The target was the bacterial molybdopterin synthase sulfur carrier subunit.

Target sequence: MRLRLFASLRDAAGIEAVELELPDDITVGEALDQLCALYPALGRWREHIMLARNRRYVTIEDRLADGDEIALFPPVSGG

Starting minibinder sequence: SEEERRMRELYQRAIQIALDAAEEHGLSDEALSRLVDLAIDAFYNSAKSLTPDEFIRDVERLVDREVAEALEEEAAQ

Computed backbone of the complex, before any changes:
């Protein structure tokens, strides 16, 4: 599964994209938890990060499928 | 609050304009990143000082310009 970070998230983590091996039945929130474990600088945004799966906005409760790409954007107020 | 909801909607729409433009024109991941950066920067810099319609027109204008530049770069390769 590929995760792509934009704007200040990219800058804070120091990466633009990362490939993670995740279980098929994982939720968006669980994938985000694993990302924040690898890149702790993202933790402060965890509750407010905006997420899109395959260019459509999703919530942390949505489930992921094989080949999904998750885009992460900084919060509305995070400037 | 109503203002917070409105601002969230404008933010999401600005980003969606960038995403849709990159998909429509088949742009590279690098160009997509630049378009999203432009939309987010425009939101943080000007969304509070403009009406929603003015803000969206500005985002569309910025994105259209960057799309044109990205297409020229690809054609020069």
């Amino acid at each position: 599964m590929r995760l792509r970070l934009f704007a200040s998230l990219r800058d804070a983590a120091g990466i633009e994209a990362v490939e993670l091996e995740l279980p098929d039945d994982i939720t968006v929130g669980e994938a985000l938890d694993q990302l924040c474990a690898l890149y702790p600088a993202l933790g402060r945004w965890r509750e407010h990060i905006m997420l899109a799966r395959n260019r459509r906005y999703v919530t942390i409760e949505d489930r992921l499928a094989d080949g999904d790409e998750i885009a992460l954007f900084p919060p509305v107020s995070g400037g | 609050s109503e203002e917070e909801r409105r601002m969230r909607e404008l933010y999401q729409r600005a980003i969606q304009i960038a995403l849709d433009a990159a998909e429509e024109h088949g742009l590279s991941d690098e160009a997509l990143s630049r378009l999203v950066d432009l939309a987010i920067d425009a939101f943080y810099n000007s969304a509070k000082s403009l009406t929603p319609d003015e803000f969206i027109r500005d985002v569309e204008r910025l994105v259209d310009r960057e799309v044109a530049e990205a297409l020229e770069e690809e054609a020069a390769q």

All structures and binding effects described here were computed rather than measured.

## Candidate 1: L19K and E23M

Introducing L19K and E23M likely made a far poorer binder than the starting design, which served as the reference. In the binder's first helix, L19 had rested against target F73 and hydrogen-bonded through its backbone to target R55, while E23 lay along that arginine. The variant could not be placed reliably on the target. Adding a positive charge and removing a negative one near R55 may have been unfavorable, but the two effects could not be separated.

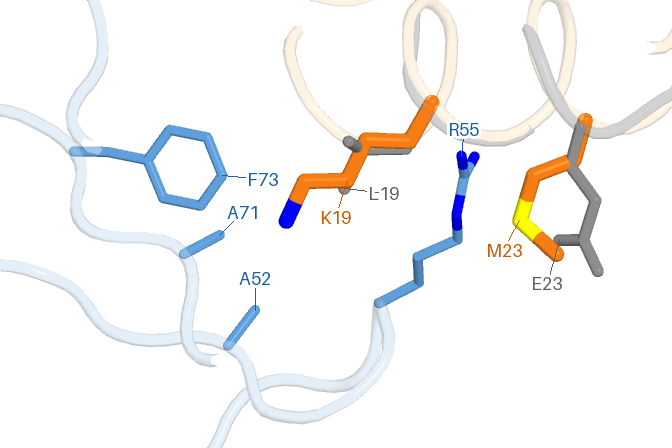
L19K and E23M laid onto the earlier design's pose near target A52, R55, A71 and F73, with old side chains gray, new ones orange and target residues blue. Here and below, any dashes link polar atoms that lie close in one sampled model; some don't hold up in repeat predictions, and the text doesn't count them.

## Candidate 2: G26R

The G26R variant's predicted binding paralleled that of the reference. Position 26 lay in the loop between the binder's first two helices, and neither glycine nor arginine made lasting contact with the target from there. The substitution was not kept.

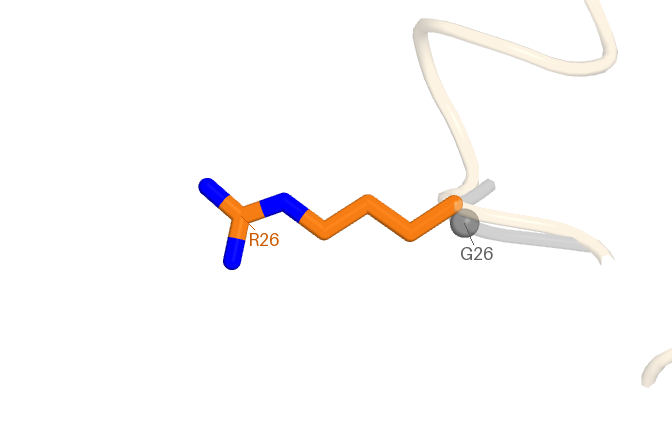
G26R, with no target residue close enough to be drawn.

## Candidate 3: Y44K

The Y44K variant, set against the reference, was predicted to be a stronger binder. Y44, in the binder's second helix, had hydrogen-bonded to the backbone of target P75 and leaned on G78. Lysine instead lay against G79, the last residue of the target chain, and hydrogen-bonded to its backbone. A flexible, positively charged donor plausibly suited the exposed backbone oxygens of this tail better than a rigid ring. This candidate became the reference.

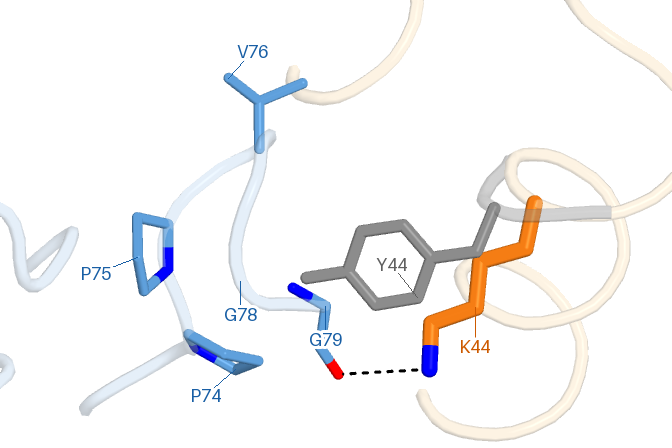
Y44K beside target P74, P75, V76, G78 and G79.

## Candidate 4: L19F

With L19F in the binder, the complex was expected to be less stable. Leucine in the reference touched target F73, whereas phenylalanine touched both F73 and R55. The wider contact brought no benefit, perhaps because a broad, rigid ring fitted awkwardly between those side chains. L19 was retained.

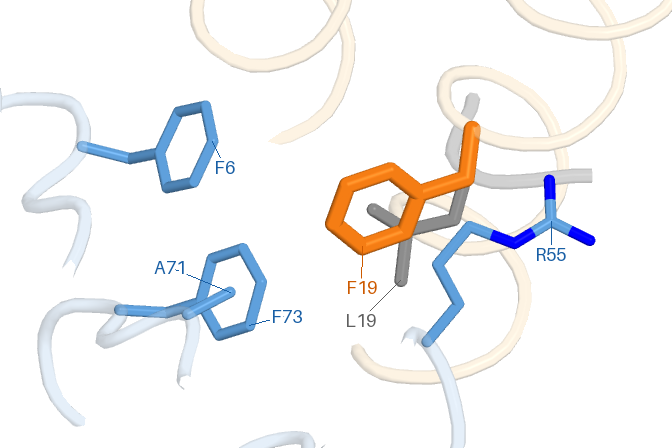
L19F among target F6, R55, A71 and F73.

## Candidate 5: Q12L

Owing to Q12L, the modelled complex weakened. Like glutamine, leucine at this first-helix position lay against target M50 and Y57 and hydrogen-bonded to Y57 through its backbone. The contacts therefore did not explain the loss, although the site may favor a slender side chain with a polar tip. Leucine was not adopted.

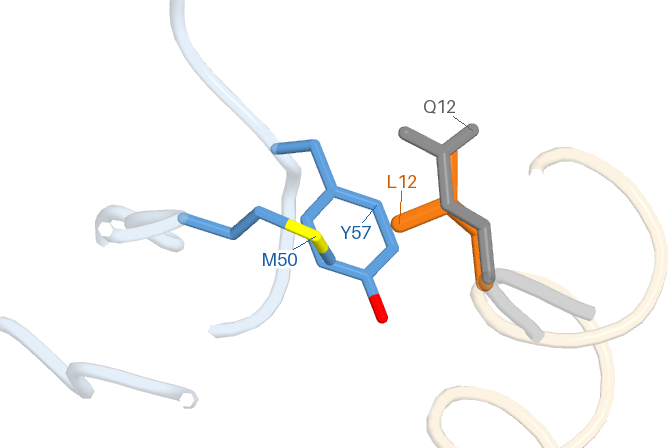
Q12L against target M50 and Y57.

## Candidate 6: Q12K and L32E

Placing Q12K and L32E in the binder likely gave a better binder than the reference. K12 preserved glutamine's contacts with target M50 and Y57. In the second helix, position 32 exchanged a nonpolar contact with target F6 for salt bridges to R4 and R55, despite approaching the like charge of target E69. Binder D29 also regained a backbone hydrogen bond to R4 seen in the starting design. The salt bridges offered an attractive explanation, but this comparison could not apportion the gain. Both substitutions entered the new reference.

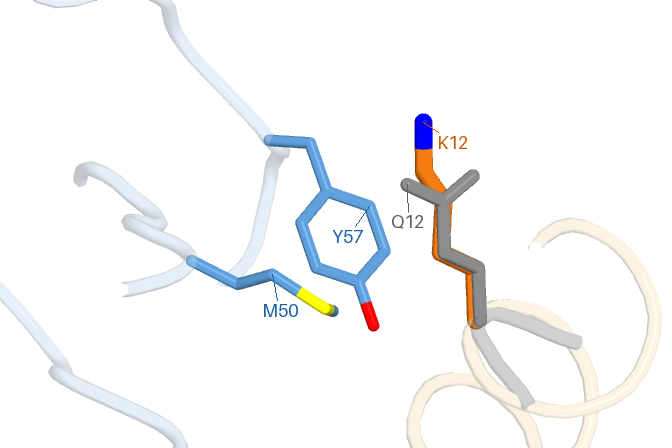
Q12K against target M50 and Y57.

## Candidate 7: S33T

In the predictions, the S33T variant bound about as well as the reference. Serine, in the binder's second helix, had hydrogen-bonded to target R10, while threonine bonded to R4 and E16 instead. Binder L19 additionally touched target R55. Either small hydroxyl-bearing residue apparently found partners in this charged patch, and S33 stayed.

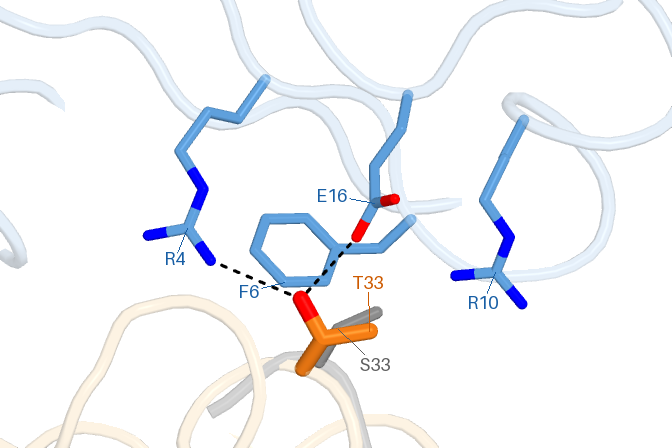
S33T near target R4, F6, R10 and E16.

## Candidate 8: K12W

Compared with the reference, the K12W variant was a weaker predicted binder. Tryptophan kept contact with target M50 and Y57 and extended to A52 and F73, while binder L19 came against target R55. However, the backbone hydrogen bond from position 12 to Y57 disappeared. The bulky ring may have disturbed the seating of the helix. As with leucine, a more hydrophobic residue here did not help, and K12 was kept.

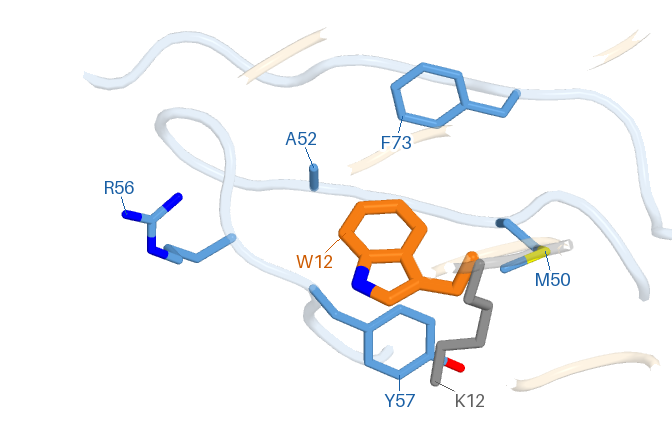
K12W among target M50, A52, R56, Y57 and F73.

## Candidate 9: E23D

Once the binder acquired E23D, the complex was computed to be about as stable as before. Aspartate lay against target R55, as glutamate had, and also formed a salt bridge with it. An exposed ion pair competes with water, and binder E32 already engaged this arginine, which might explain the absence of a gain. The reference was unchanged.

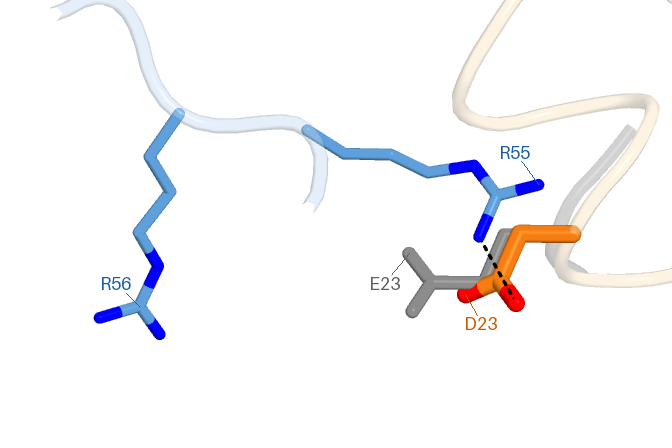
E23D beside target R55 and R56.

## Candidate 10: L19M and E32L

Following L19M and E32L, the predicted complex held about as well as the reference. M19 kept the contact with target F73, touched R55 and hydrogen-bonded to it through the binder backbone. L32 returned to target F6, giving up the salt bridges to R4 and R55. Elsewhere, binder I40 reached target G79, and binder D29 lost its backbone hydrogen bond to R4. The substitutions could have been individually neutral or mutually offsetting, and the pair was not carried forward.

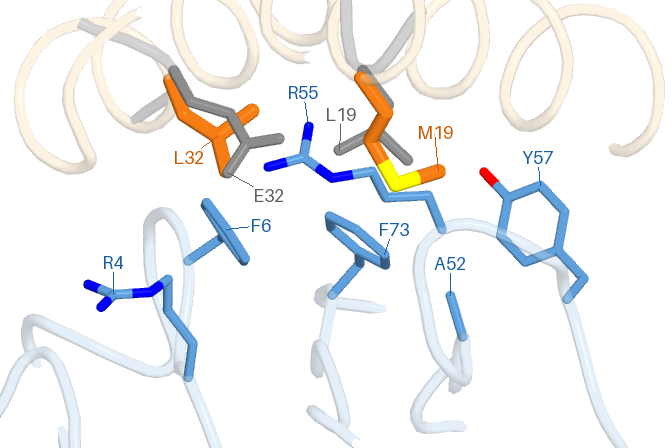
L19M and E32L near target R4, F6, A52, R55, Y57 and F73.

## Candidate 11: S33W

S33W likely produced a much poorer binder than the reference. The hydrogen bond to target R10 was lost as tryptophan settled against F6 and E16, although binder D37 gained one to the backbone of target A7. Given that threonine had been tolerated, the large ring probably crowded a charged site suited to small polar residues. Serine was retained.

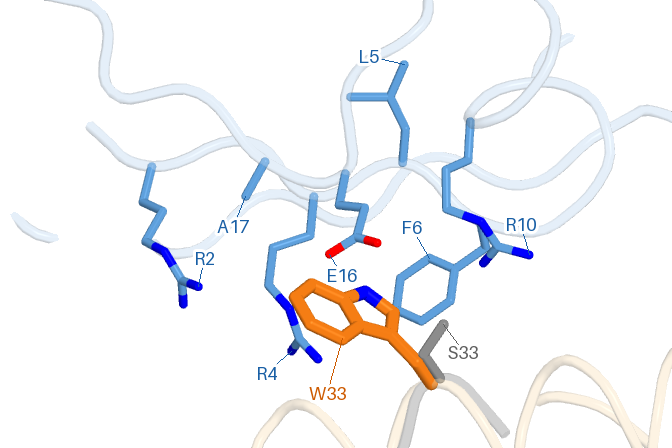
S33W among target R2, R4, F6, R10 and E16.

## Candidate 12: Y11E and F43H

The variant carrying Y11E and F43H fell far short of the reference in predicted binding. Y11, in the binder's first helix, had spanned target M50, P74, P75 and V76 and hydrogen-bonded to the backbone of P74. Glutamate touched only M50 and V76, bonding to the V76 backbone instead. In the second helix, H43 touched V76 as phenylalanine had. Both substitutions put more polar groups on a largely nonpolar surface, so either could have contributed, and neither was kept.

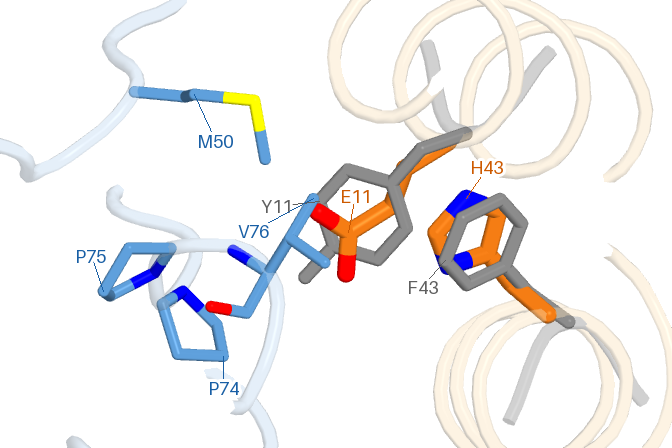
Y11E and F43H around target M50, P74, P75 and V76.

## Candidate 13: L19M

Set against the reference, the L19M variant was a stronger binder in the modelling. Methionine added contact with target R55 to leucine's contact with F73. Phenylalanine had reached the same residues and fared worse, so the advantage probably lay in a flexible, unbranched nonpolar chain adapting to the space. Because L19M had brought no net gain alongside E32L, the result also suggested that glutamate was preferable to leucine at position 32. This candidate became the reference.

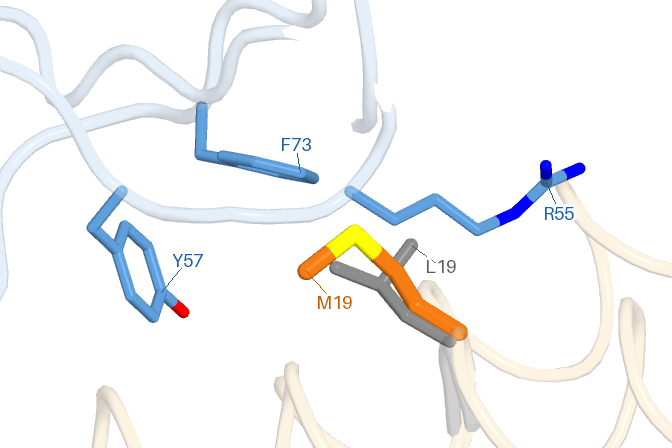
L19M near target R55, Y57 and F73.

## Candidate 14: I40E and F43L

Given I40E and F43L, the complex was predicted to be far less stable. I40, in the binder's second helix, had rested on target P74, whereas glutamate only grazed A7, S8 and P74. L43 still touched target V76. Binder M19 gained contact with target Y57, but binder Y11 lost both P74 and P75. A new charge and a smaller neighbor may together have loosened the nonpolar cluster around these prolines, though their separate effects were unresolved. The pair was discarded.

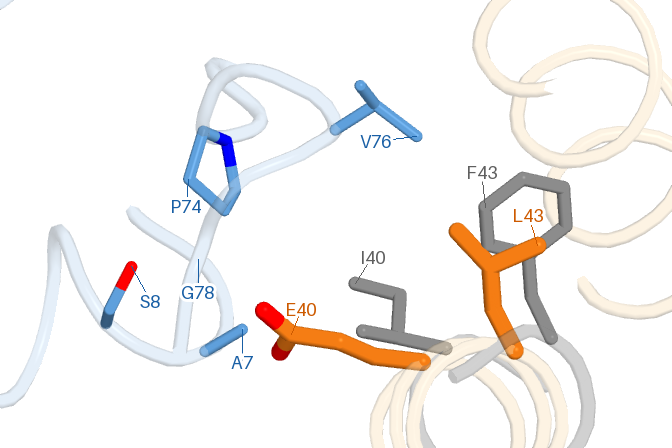
I40E and F43L near target A7, S8, P74, V76 and G78.

## Candidate 15: K44R and E72R

With K44R and E72R, the computed stability of the complex stayed much as before. R44 hydrogen-bonded to the backbone of target P75 and V76, replacing lysine's contacts with G79. Position 72, in the binder's third helix, had no persistent target contact with either charge. Neither substitution was adopted.

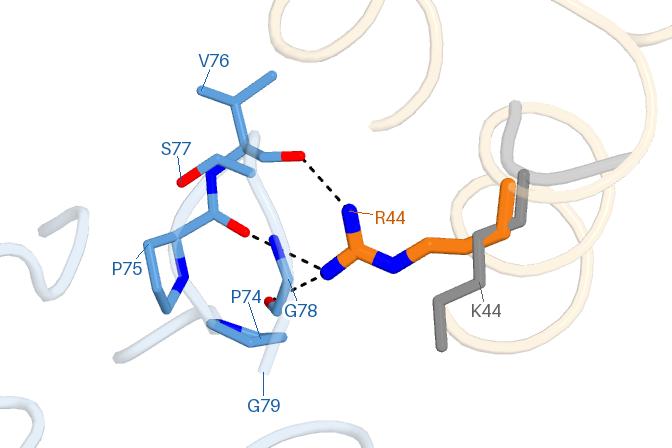
K44R alongside the target tail from P74 to G79.

## Candidate 16: V36L

V36L in the binder likely made it poorer than the reference. Both residues at this second-helix position lay against target F6 and F73, but contacts shifted elsewhere. Binder M19 reached target A52 and Y57, and binder E23 formed a salt bridge with target R56, while binder Y11 lost target P75 and binder I40 lost P74. The longer side chain may have acted as a wedge, tilting the binder away from the prolines. Valine was kept.

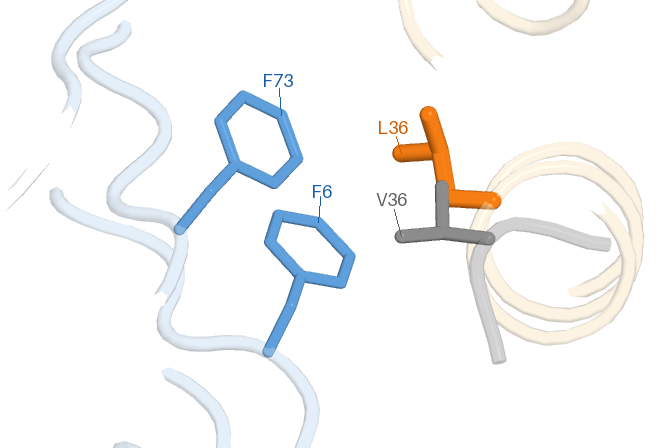
V36L against target F6 and F73.

## Candidate 17: Y11F and K12H

The variant with Y11F and K12H underperformed the reference in predicted binding. F11 still touched target M50, P75 and V76 but, lacking the hydroxyl, lost the hydrogen bond to P74 along with its nonpolar contact there. H12 reproduced lysine's contacts with target M50 and Y57. The missing hydroxyl was a plausible cause, yet histidine could not be excluded, since position 12 had already proved sensitive without a change of partners. Neither was retained.

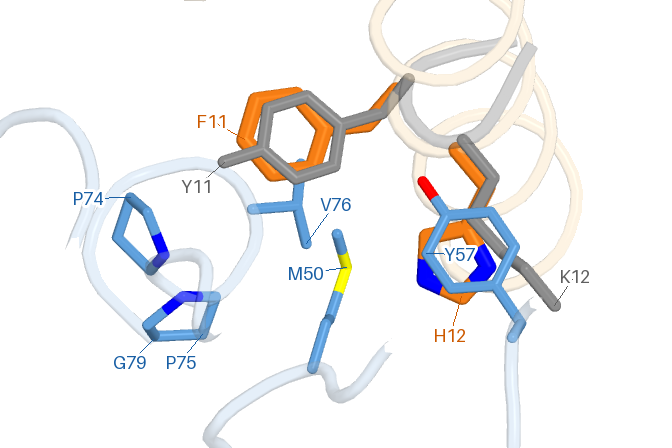
Y11F and K12H near target M50, Y57, P74, P75 and V76.

## Candidate 18: K44R

The K44R variant, measured only by prediction against the reference, was a roughly equivalent binder. Arginine again traded lysine's contacts with target G79 for hydrogen bonds to the backbone of P75 and V76. The tail thus seemed to accept either long, positively charged donor, and K44 remained.

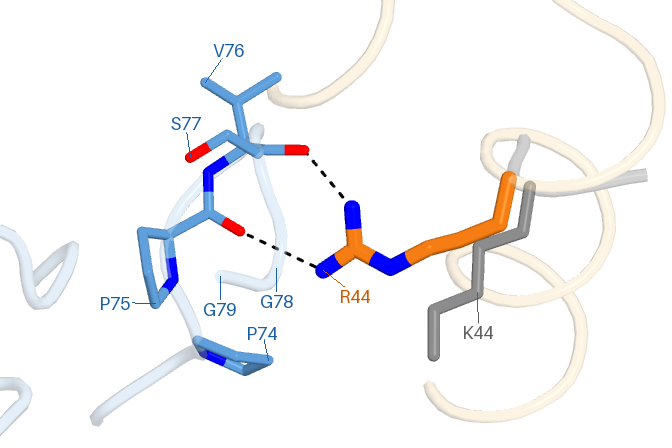
K44R beside target P74, P75, V76, S77, G78 and G79.

## The resulting design and the target's preferences

The best design overall was candidate 13, which carried Q12K, L19M, L32E and Y44K. It was predicted to bind far better than the starting design, with a confidently modelled interface.

Final sequence: SEEERRMRELYKRAIQIAMDAAEEHGLSDEAESRLVDLAIDAFKNSAKSLTPDEFIRDVERLVDREVAEALEEEAAQ

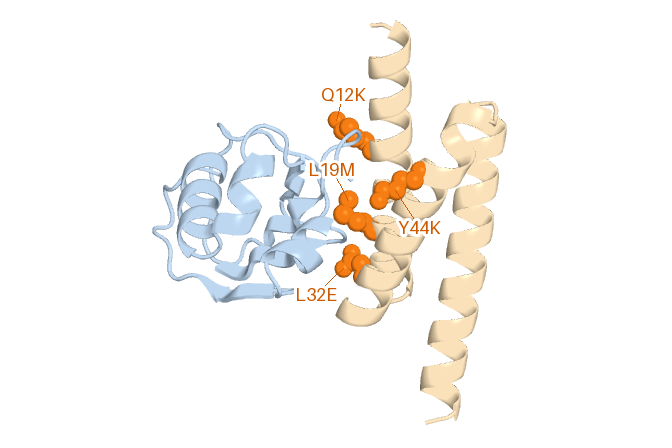
The whole final complex, with the target pale blue, the binder pale orange and side chains that differ from the start shown as orange spheres.

The predictions favored a closely fitted nonpolar center formed by the binder's first two helices. Binder Y11, I40 and F43 covered the target's P74 to V76 stretch, with the tyrosine hydroxyl bonding to the backbone, although these positions were altered only in paired substitutions. Binder I15, M19 and V36 surrounded target F73. Position 36 favored compact valine over leucine, and position 19 favored flexible methionine over leucine or phenylalanine.

Around that center, the predictions favored acidic binder residues facing the target's arginines: D29 with R2 and R4, E32 with R4 and R55, D37 with R10, and D20 with R56. Of these, only position 32 was varied. Binder position 23 accepted either acid beside target R55, and Q16 hydrogen-bonded to that arginine's backbone. Position 33 suited a small hydroxyl-bearing residue, position 12 a slender, polar-tipped chain across target M50 and Y57, and position 44 lysine or arginine reaching the backbone of the target's tail.

The predictions disfavored large aromatic rings at binder positions 12, 19 and 33, as well as combinations that placed a charge at 11, 19 or 40. Substitutions away from the interface, at 26 and 72, showed no benefit. Touching more of the target was not sufficient, and the favored side chains appeared to be those that matched the local space and charge while leaving neighboring contacts intact.